Biochemist: The target is a type II toxin-antitoxin system RelE/ParE family toxin from Limosilactobacillus fermentum.

Target sequence: MEIILEKTTKPFFKKHAGSQALAKERIGAILEREQATGLTKVKLALRQPVAGRPCFELRCNLAKLGSVRVAFILDGQVARIWFISTSLQKATFTSEVSRVLREVSK

Starting nanobody: QLQLQESGPGLVKPSETLSLTCTVSGGSVSDVDYAWGWIRQPPGKGLEWIGHIYYGGYKVYNPSLENRVTISVDTSKNQFSLKLSSVTAADTAVYYCARHSLISDRPPTLADLYRGQGTLVTVSS

Predicted structure:
Amino acid sequence: MEIILEKTTKPFFKKHAGSQALAKERIGAILEREQATGLTKVKLALRQPVAGRPCFELRCNLAKLGSVRVAFILDGQVARIWFISTSLQKATFTSEVSRVLREVSK
Amino acid sequence: QLQLQESGPGLVKPSETLSLTCTVSGGSVSDVDYAWGWIRQPPGKGLEWIGHIYYGGYKVYNPSLENRVTISVDTSKNQFSLKLSSVTAADTAVYYCARHSLISDRPPTLADLYRGQGTLVTVSS
């Protein structure tokens, strides 16, 4: 599973310098396991599809940063990461993802 | 009351295509909150995920099967289907259609998915 960090993730990695490699590694390992076992722990980040594709959410532990929420789409064997946040609440994360997607489609 | 019912031939010859249909009642295959899919259990073995289809037709398959699997949906009949090509005796199993909640707070296992009663498909000459 190839992980592509979209430009919309740049603010997160500017704030948390040096965490890109760890994020790719950990997200990739989670998604590889989930593909083998049915994606049962992957949820929708948004109820509305985006360009005909589900926008998924997963939780990932980034060591010293703790748990983060990750919004992504699947494109074959590639996962495109649109947003990462340390937000504690699902509703806050959903609002942040919706805002990011509206900005991209402008 | 949601019900899932598998249908299709119980006997398939080696090298041919296994074809099953799941009829959904008491719910909608178009519901964005759910994915719809197939799992199987070979004799004496654990459950194996085959794949599922999301709202809008996006599909995800088990990598071990993906080059032989097609899952499709017919919204007008409220059905979804499985085609598994080039079958061998190793594909003999009980096949279940299943619903996966995409909004549940509690992560399920395959055993926890809401599913039909299952149908045995035997691959044999």

Structural biologist: Every structure and outcome here comes from prediction rather than measurement.

Biochemist: In the binder's CDR2, Y54 rests against target P54 and F56, and Y55 against target P49. Good or bad for predicted binding: Y54→M + Y55→K?

Structural biologist: Bad. M54 keeps both partners, but K55 finds no lasting contact. Losing aromatic surface may hurt, though either mutation could be responsible.

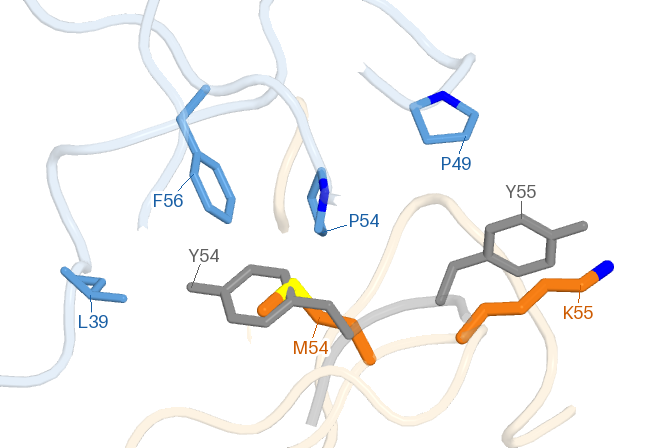
Y54→M + Y55→K near target P49, P54 and F56, with old side chains gray, new ones orange and target residues blue. Only one of the repeated predictions is pictured each time, with dashes for its possible hydrogen bonds; the description keeps to bonds found in a majority of the models.

Biochemist: At the same positions, should Y54→I + Y55→M be considered a predicted downgrade from the starting design?

Structural biologist: Yes, a downgrade. I54 still touches target P54 and F56, and M55 reaches target L44, Q48, P49 and P54. Both variants remove the ring at 54, which may fit that patch better than an aliphatic chain.

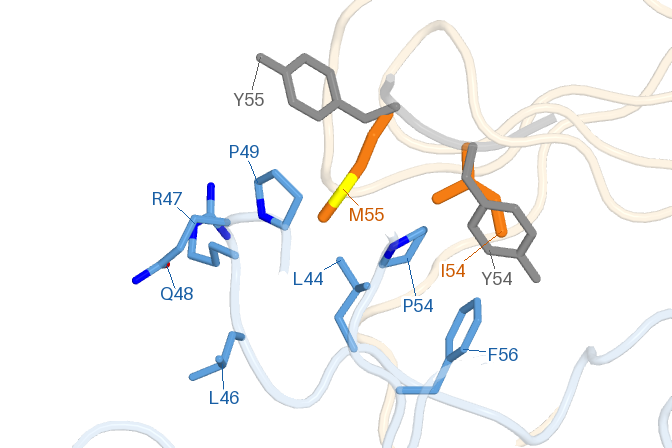
Y54→I + Y55→M with target L44, P49, P54 and F56.

Biochemist: CDR3's P108 lies against target T40 and hydrogen-bonds to it through the backbone. Does P108→W show enhanced predicted affinity?

Structural biologist: Yes, enhanced, and it becomes the incumbent. W108 keeps only the hydrogen bond, while binder S101 and R106 gain backbone hydrogen bonds to target K43. Removing proline may let the loop settle differently.

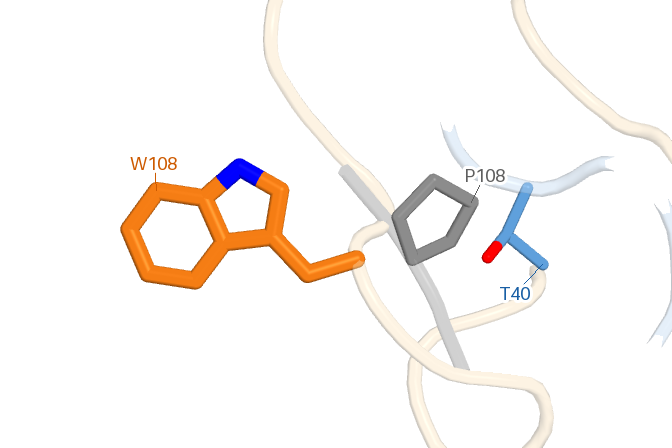
P108→W beside target T40.

Biochemist: W108 has that bond, and CDR3's H100 touches target T40 and bonds to its backbone. Hypothetically, would H100→S + W108→V make binding worse or better?

Structural biologist: Better, as modelled, so both carry forward. V108 keeps the bond and restores packing against target T40, while S100 has no steady partner. Smaller residues may fit this target loop more easily, but their contributions can't be separated.

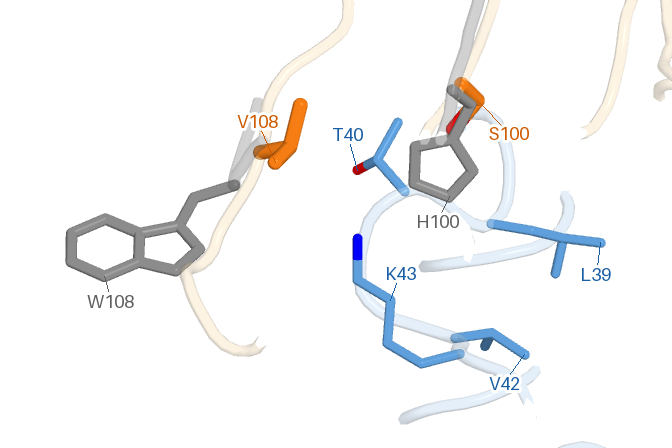
H100→S + W108→V with target L39, T40, V42 and K43.

Biochemist: CDR1's D33 forms a salt bridge with target R47, and CDR3's D105 with target R59 and R69, close to the target's acidic E57. Is D33→K + D105→E good or bad for binding?

Structural biologist: Bad, by prediction. K33 only grazes target R47, and E105 holds no stable contact. Losing salt bridges at both sites is the likely cost.

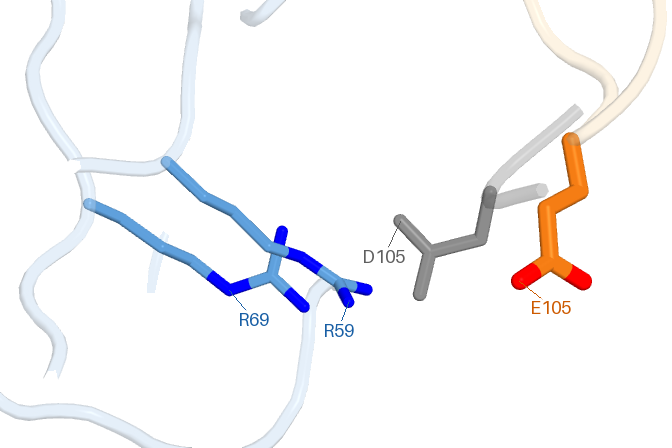
D105→E with target R59 and R69.

Biochemist: Binder Y55 now touches target L44 and P54 and bonds to the backbone of target R47, while CDR3's L110 leans on target T37. Should we consider Y55→R + L110→G a downgrade from the incumbent?

Structural biologist: Yes, a large predicted downgrade. R55 keeps the bond but packs only against target R47, and G110 loses its contact. Both changes give up nonpolar packing, which may explain the drop.

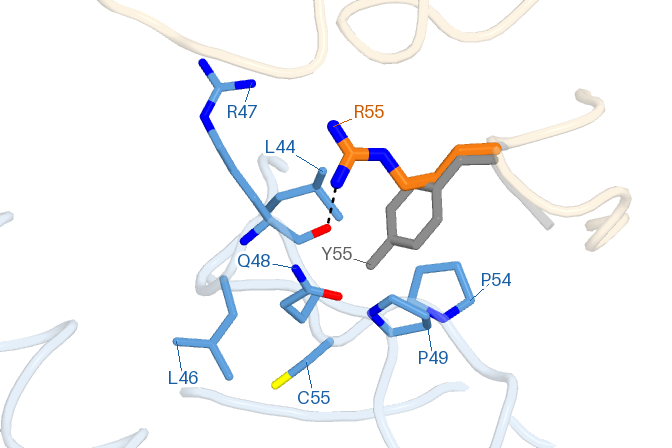
Y55→R among target L44, R47, P49 and P54.

Biochemist: CDR2's Y58 touches target R53, P54 and L74, bonding to the L74 backbone. CDR3's L102 packs against target L44, and their backbones hydrogen-bond. Does Y58→W + L102→A enhance affinity?

Structural biologist: No, predicted affinity is greatly diminished. W58 trades target L74 for G52, while A102 keeps both interactions with a much smaller side chain. The missing tyrosine hydroxyl or the reduced hydrophobic bulk could each matter.

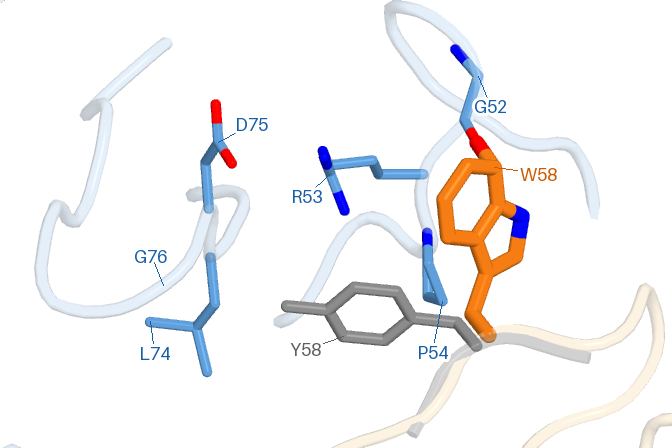
Y58→W with target G52, R53, P54 and L74.

Biochemist: CDR2's V60 sits against target L39. Would V60→I make binding worse or better?

Structural biologist: Neither, as computed, so valine stays. I60 also reaches target F56, while binder D105 loses its salt bridge to target R59. There seems to be room for the extra carbon, without net benefit.

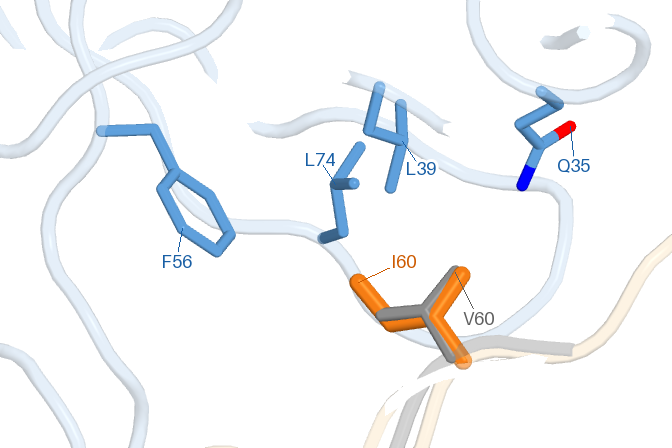
V60→I with target Q35, L39, F56 and L74.

Biochemist: In CDR3, L102 pairs with target L44, and R106 just brushes target K43. Good or bad for binding: L102→E + R106→T?

Structural biologist: Very bad, in the prediction. E102 still touches target L44 and bonds to its backbone, but the backbone-to-backbone pairing is gone. T106 has no steady partner, and binder Y58 lets go of target L74. A carboxylate probably suits this nonpolar spot poorly.

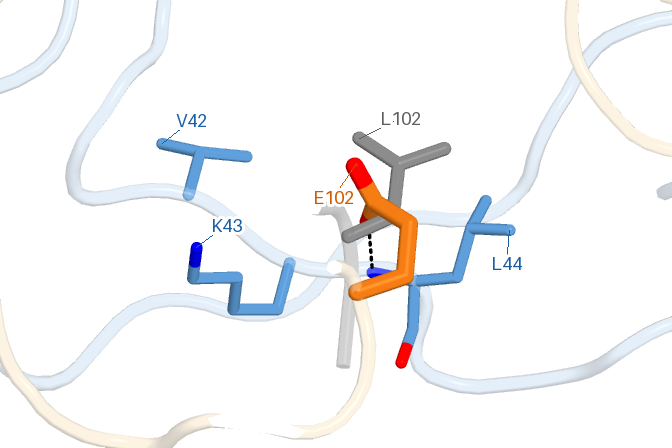
L102→E alongside target V42, K43 and L44.

Biochemist: Next to L102, binder S101 makes a backbone hydrogen bond to target K43. Does S101→R + L102→F count as a downgrade?

Structural biologist: Yes, a severe predicted downgrade. No reliable binding arrangement emerges, so contacts can't explain it. Two bulkier neighbours might crowd this stretch.

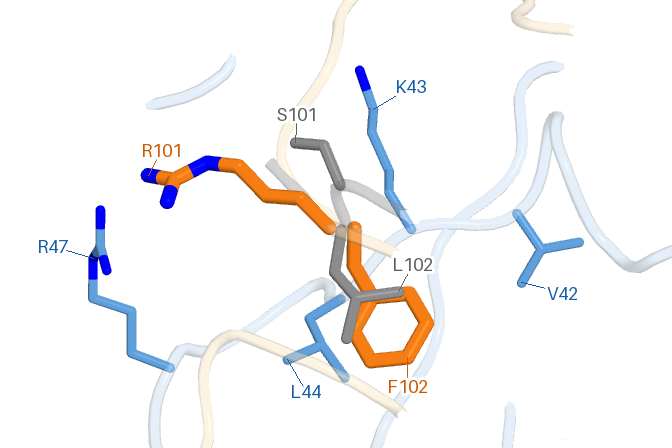
S101→R + L102→F with target V42, K43, L44 and R47.

Biochemist: Binder Y55 still contacts target L44, R47 and P54, and S101 has that bond. Does Y55→S + S101→D show enhanced affinity over the incumbent?

Structural biologist: Yes, predicted affinity is enhanced, and this is the new incumbent. S55 makes no lasting contact, D101 keeps the backbone bond, and binder I103 gains packing against target L44. Aspartate may complement the positive charge of target K43, or serine may free space; neither is tested alone.

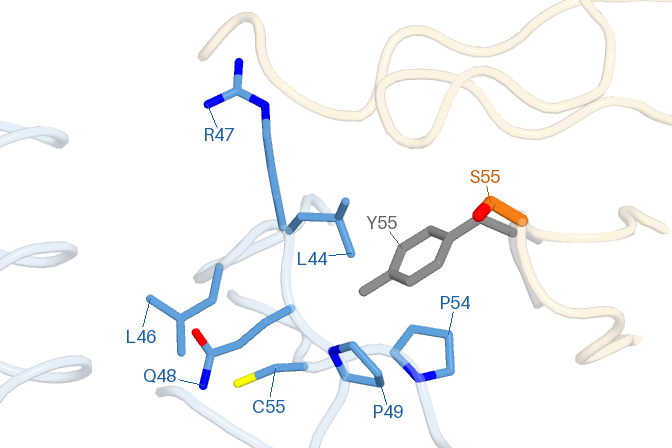
Y55→S near target L44, R47, P49 and P54.

Biochemist: CDR3's S104 also bonds to target K43 through its backbone. Hypothetically, is binding worse or better with S104→T?

Structural biologist: Neither better nor worse in the model, so serine stays. T104 makes the same bond, as one might expect of a backbone interaction.

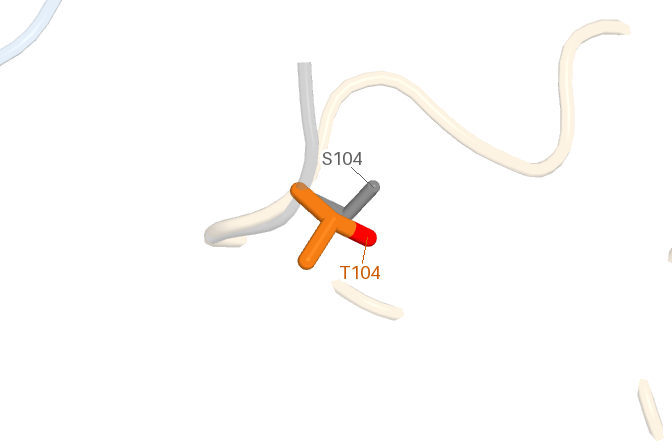
S104→T, with no target residue near enough to draw.

Biochemist: Binder L110 rests on T37, in a target helix. Is L110→D good or bad for binding?

Structural biologist: It is predicted to be very bad. D110 loses the contact, binder framework residue W49 shifts from target Q35 and L39 to T40, and binder Y58 loses its bond to target L74. This single mutation suggests that leucine helps seat the wider interface.

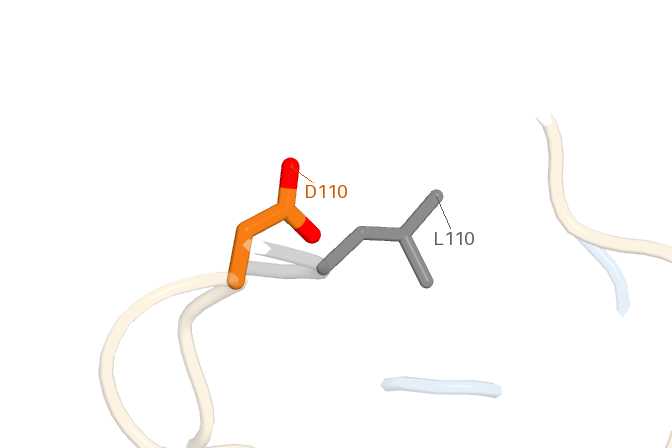
L110→D, with the old binder laid onto the new pose and no target residue near enough to draw.

Biochemist: CDR1's V32 touches target R47, and binder V60 touches target L39. Should V32→W + V60→M be considered a downgrade?

Structural biologist: Yes, a predicted downgrade. Yet W32 bonds to the target R47 backbone and spreads across R47, Q48 and P49, while M60 reaches target Q35, L39 and L74. These added contacts don't explain the decline.

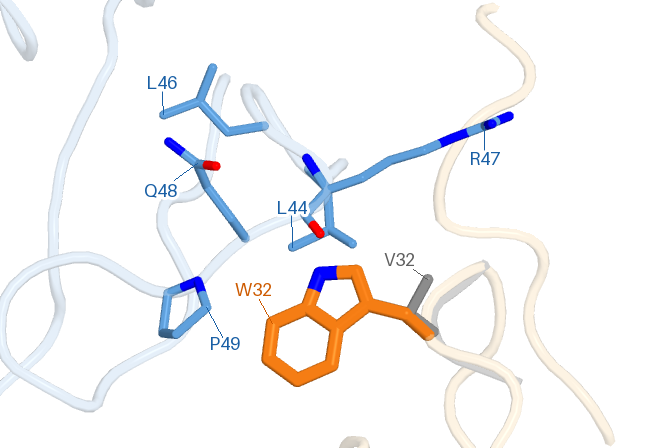
V32→W beside target R47, Q48 and P49.

Biochemist: Binder Y54 covers target P54 and F56. CDR3's I103 touches target L44 and R47, with a backbone bond to target K90. Does Y54→S + I103→D enhance affinity?

Structural biologist: No, expected affinity is sharply diminished, and the binder can't be placed with confidence. Making two packing residues small and polar plausibly removes too much hydrophobic surface.

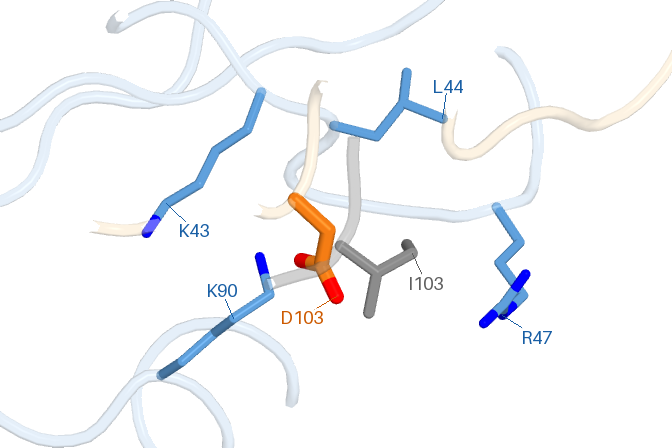
I103→D with target K43, L44, R47 and K90.

Biochemist: With Y54 on that same patch and L102 against target L44, would Y54→L + L102→V make binding worse or better?

Structural biologist: Much worse, as predicted. L54 keeps target P54 but exchanges F56 for L44, while V102 retains its packing and backbone bond. Hydrophobicity alone seems insufficient, so shape probably matters at one or both positions.

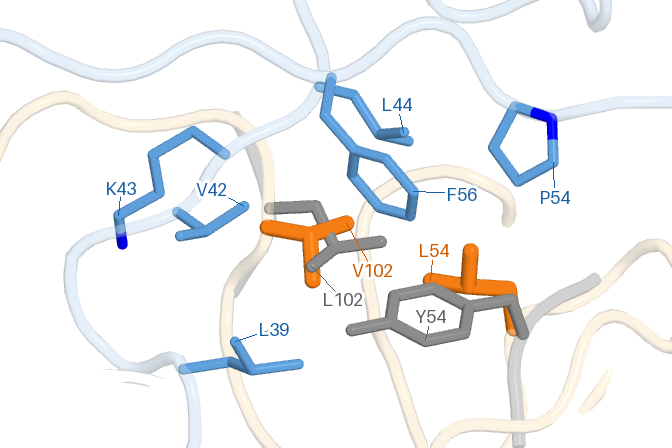
Y54→L + L102→V with target L44, P54 and F56.

Biochemist: Which design is best overall?

Structural biologist: The incumbent carrying Y55→S + H100→S + S101→D + P108→V. It ranks far above the start, with a confidently predicted interface.

Final sequence: QLQLQESGPGLVKPSETLSLTCTVSGGSVSDVDYAWGWIRQPPGKGLEWIGHIYSGGYKVYNPSLENRVTISVDTSKNQFSLKLSSVTAADTAVYYCARSDLISDRPVTLADLYRGQGTLVTVSS

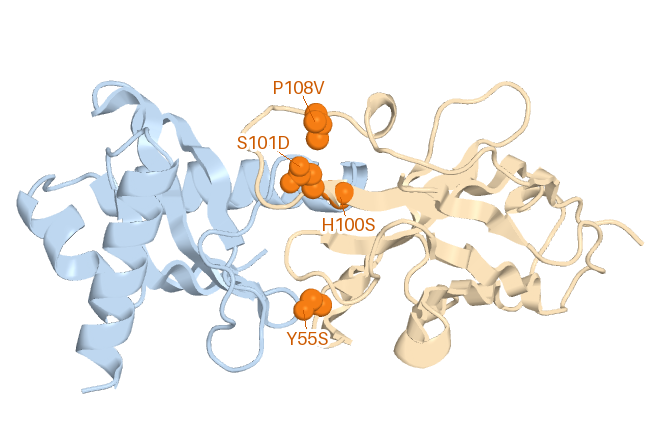
The whole final complex, with the target pale blue, the binder pale orange and side chains that differ from the start as orange spheres.

Biochemist: What does this target want from a binder?

Structural biologist: The predictions favor a CDR3 whose backbone hydrogen-bonds along the target loop at T40, K43 and L44, supported by nonpolar side chains: L102 and I103 on target L44, V108 on target T40, and L110 on target T37. In CDR2, they favor Y54 over target P54 and F56, Y58 reaching target L74, and valine or isoleucine at 60. Acidic D33 and D105 complement target R47 and R69, and the preferred combination has serines at binder 55 and 100 with aspartate at 101.

They argue against proline at 108 and aspartate at 110, each tested alone. Paired mutations also caution against replacing Y54 or L102, breaking the salt bridges, or adding bulk at 32 and 60 merely to touch more of the target.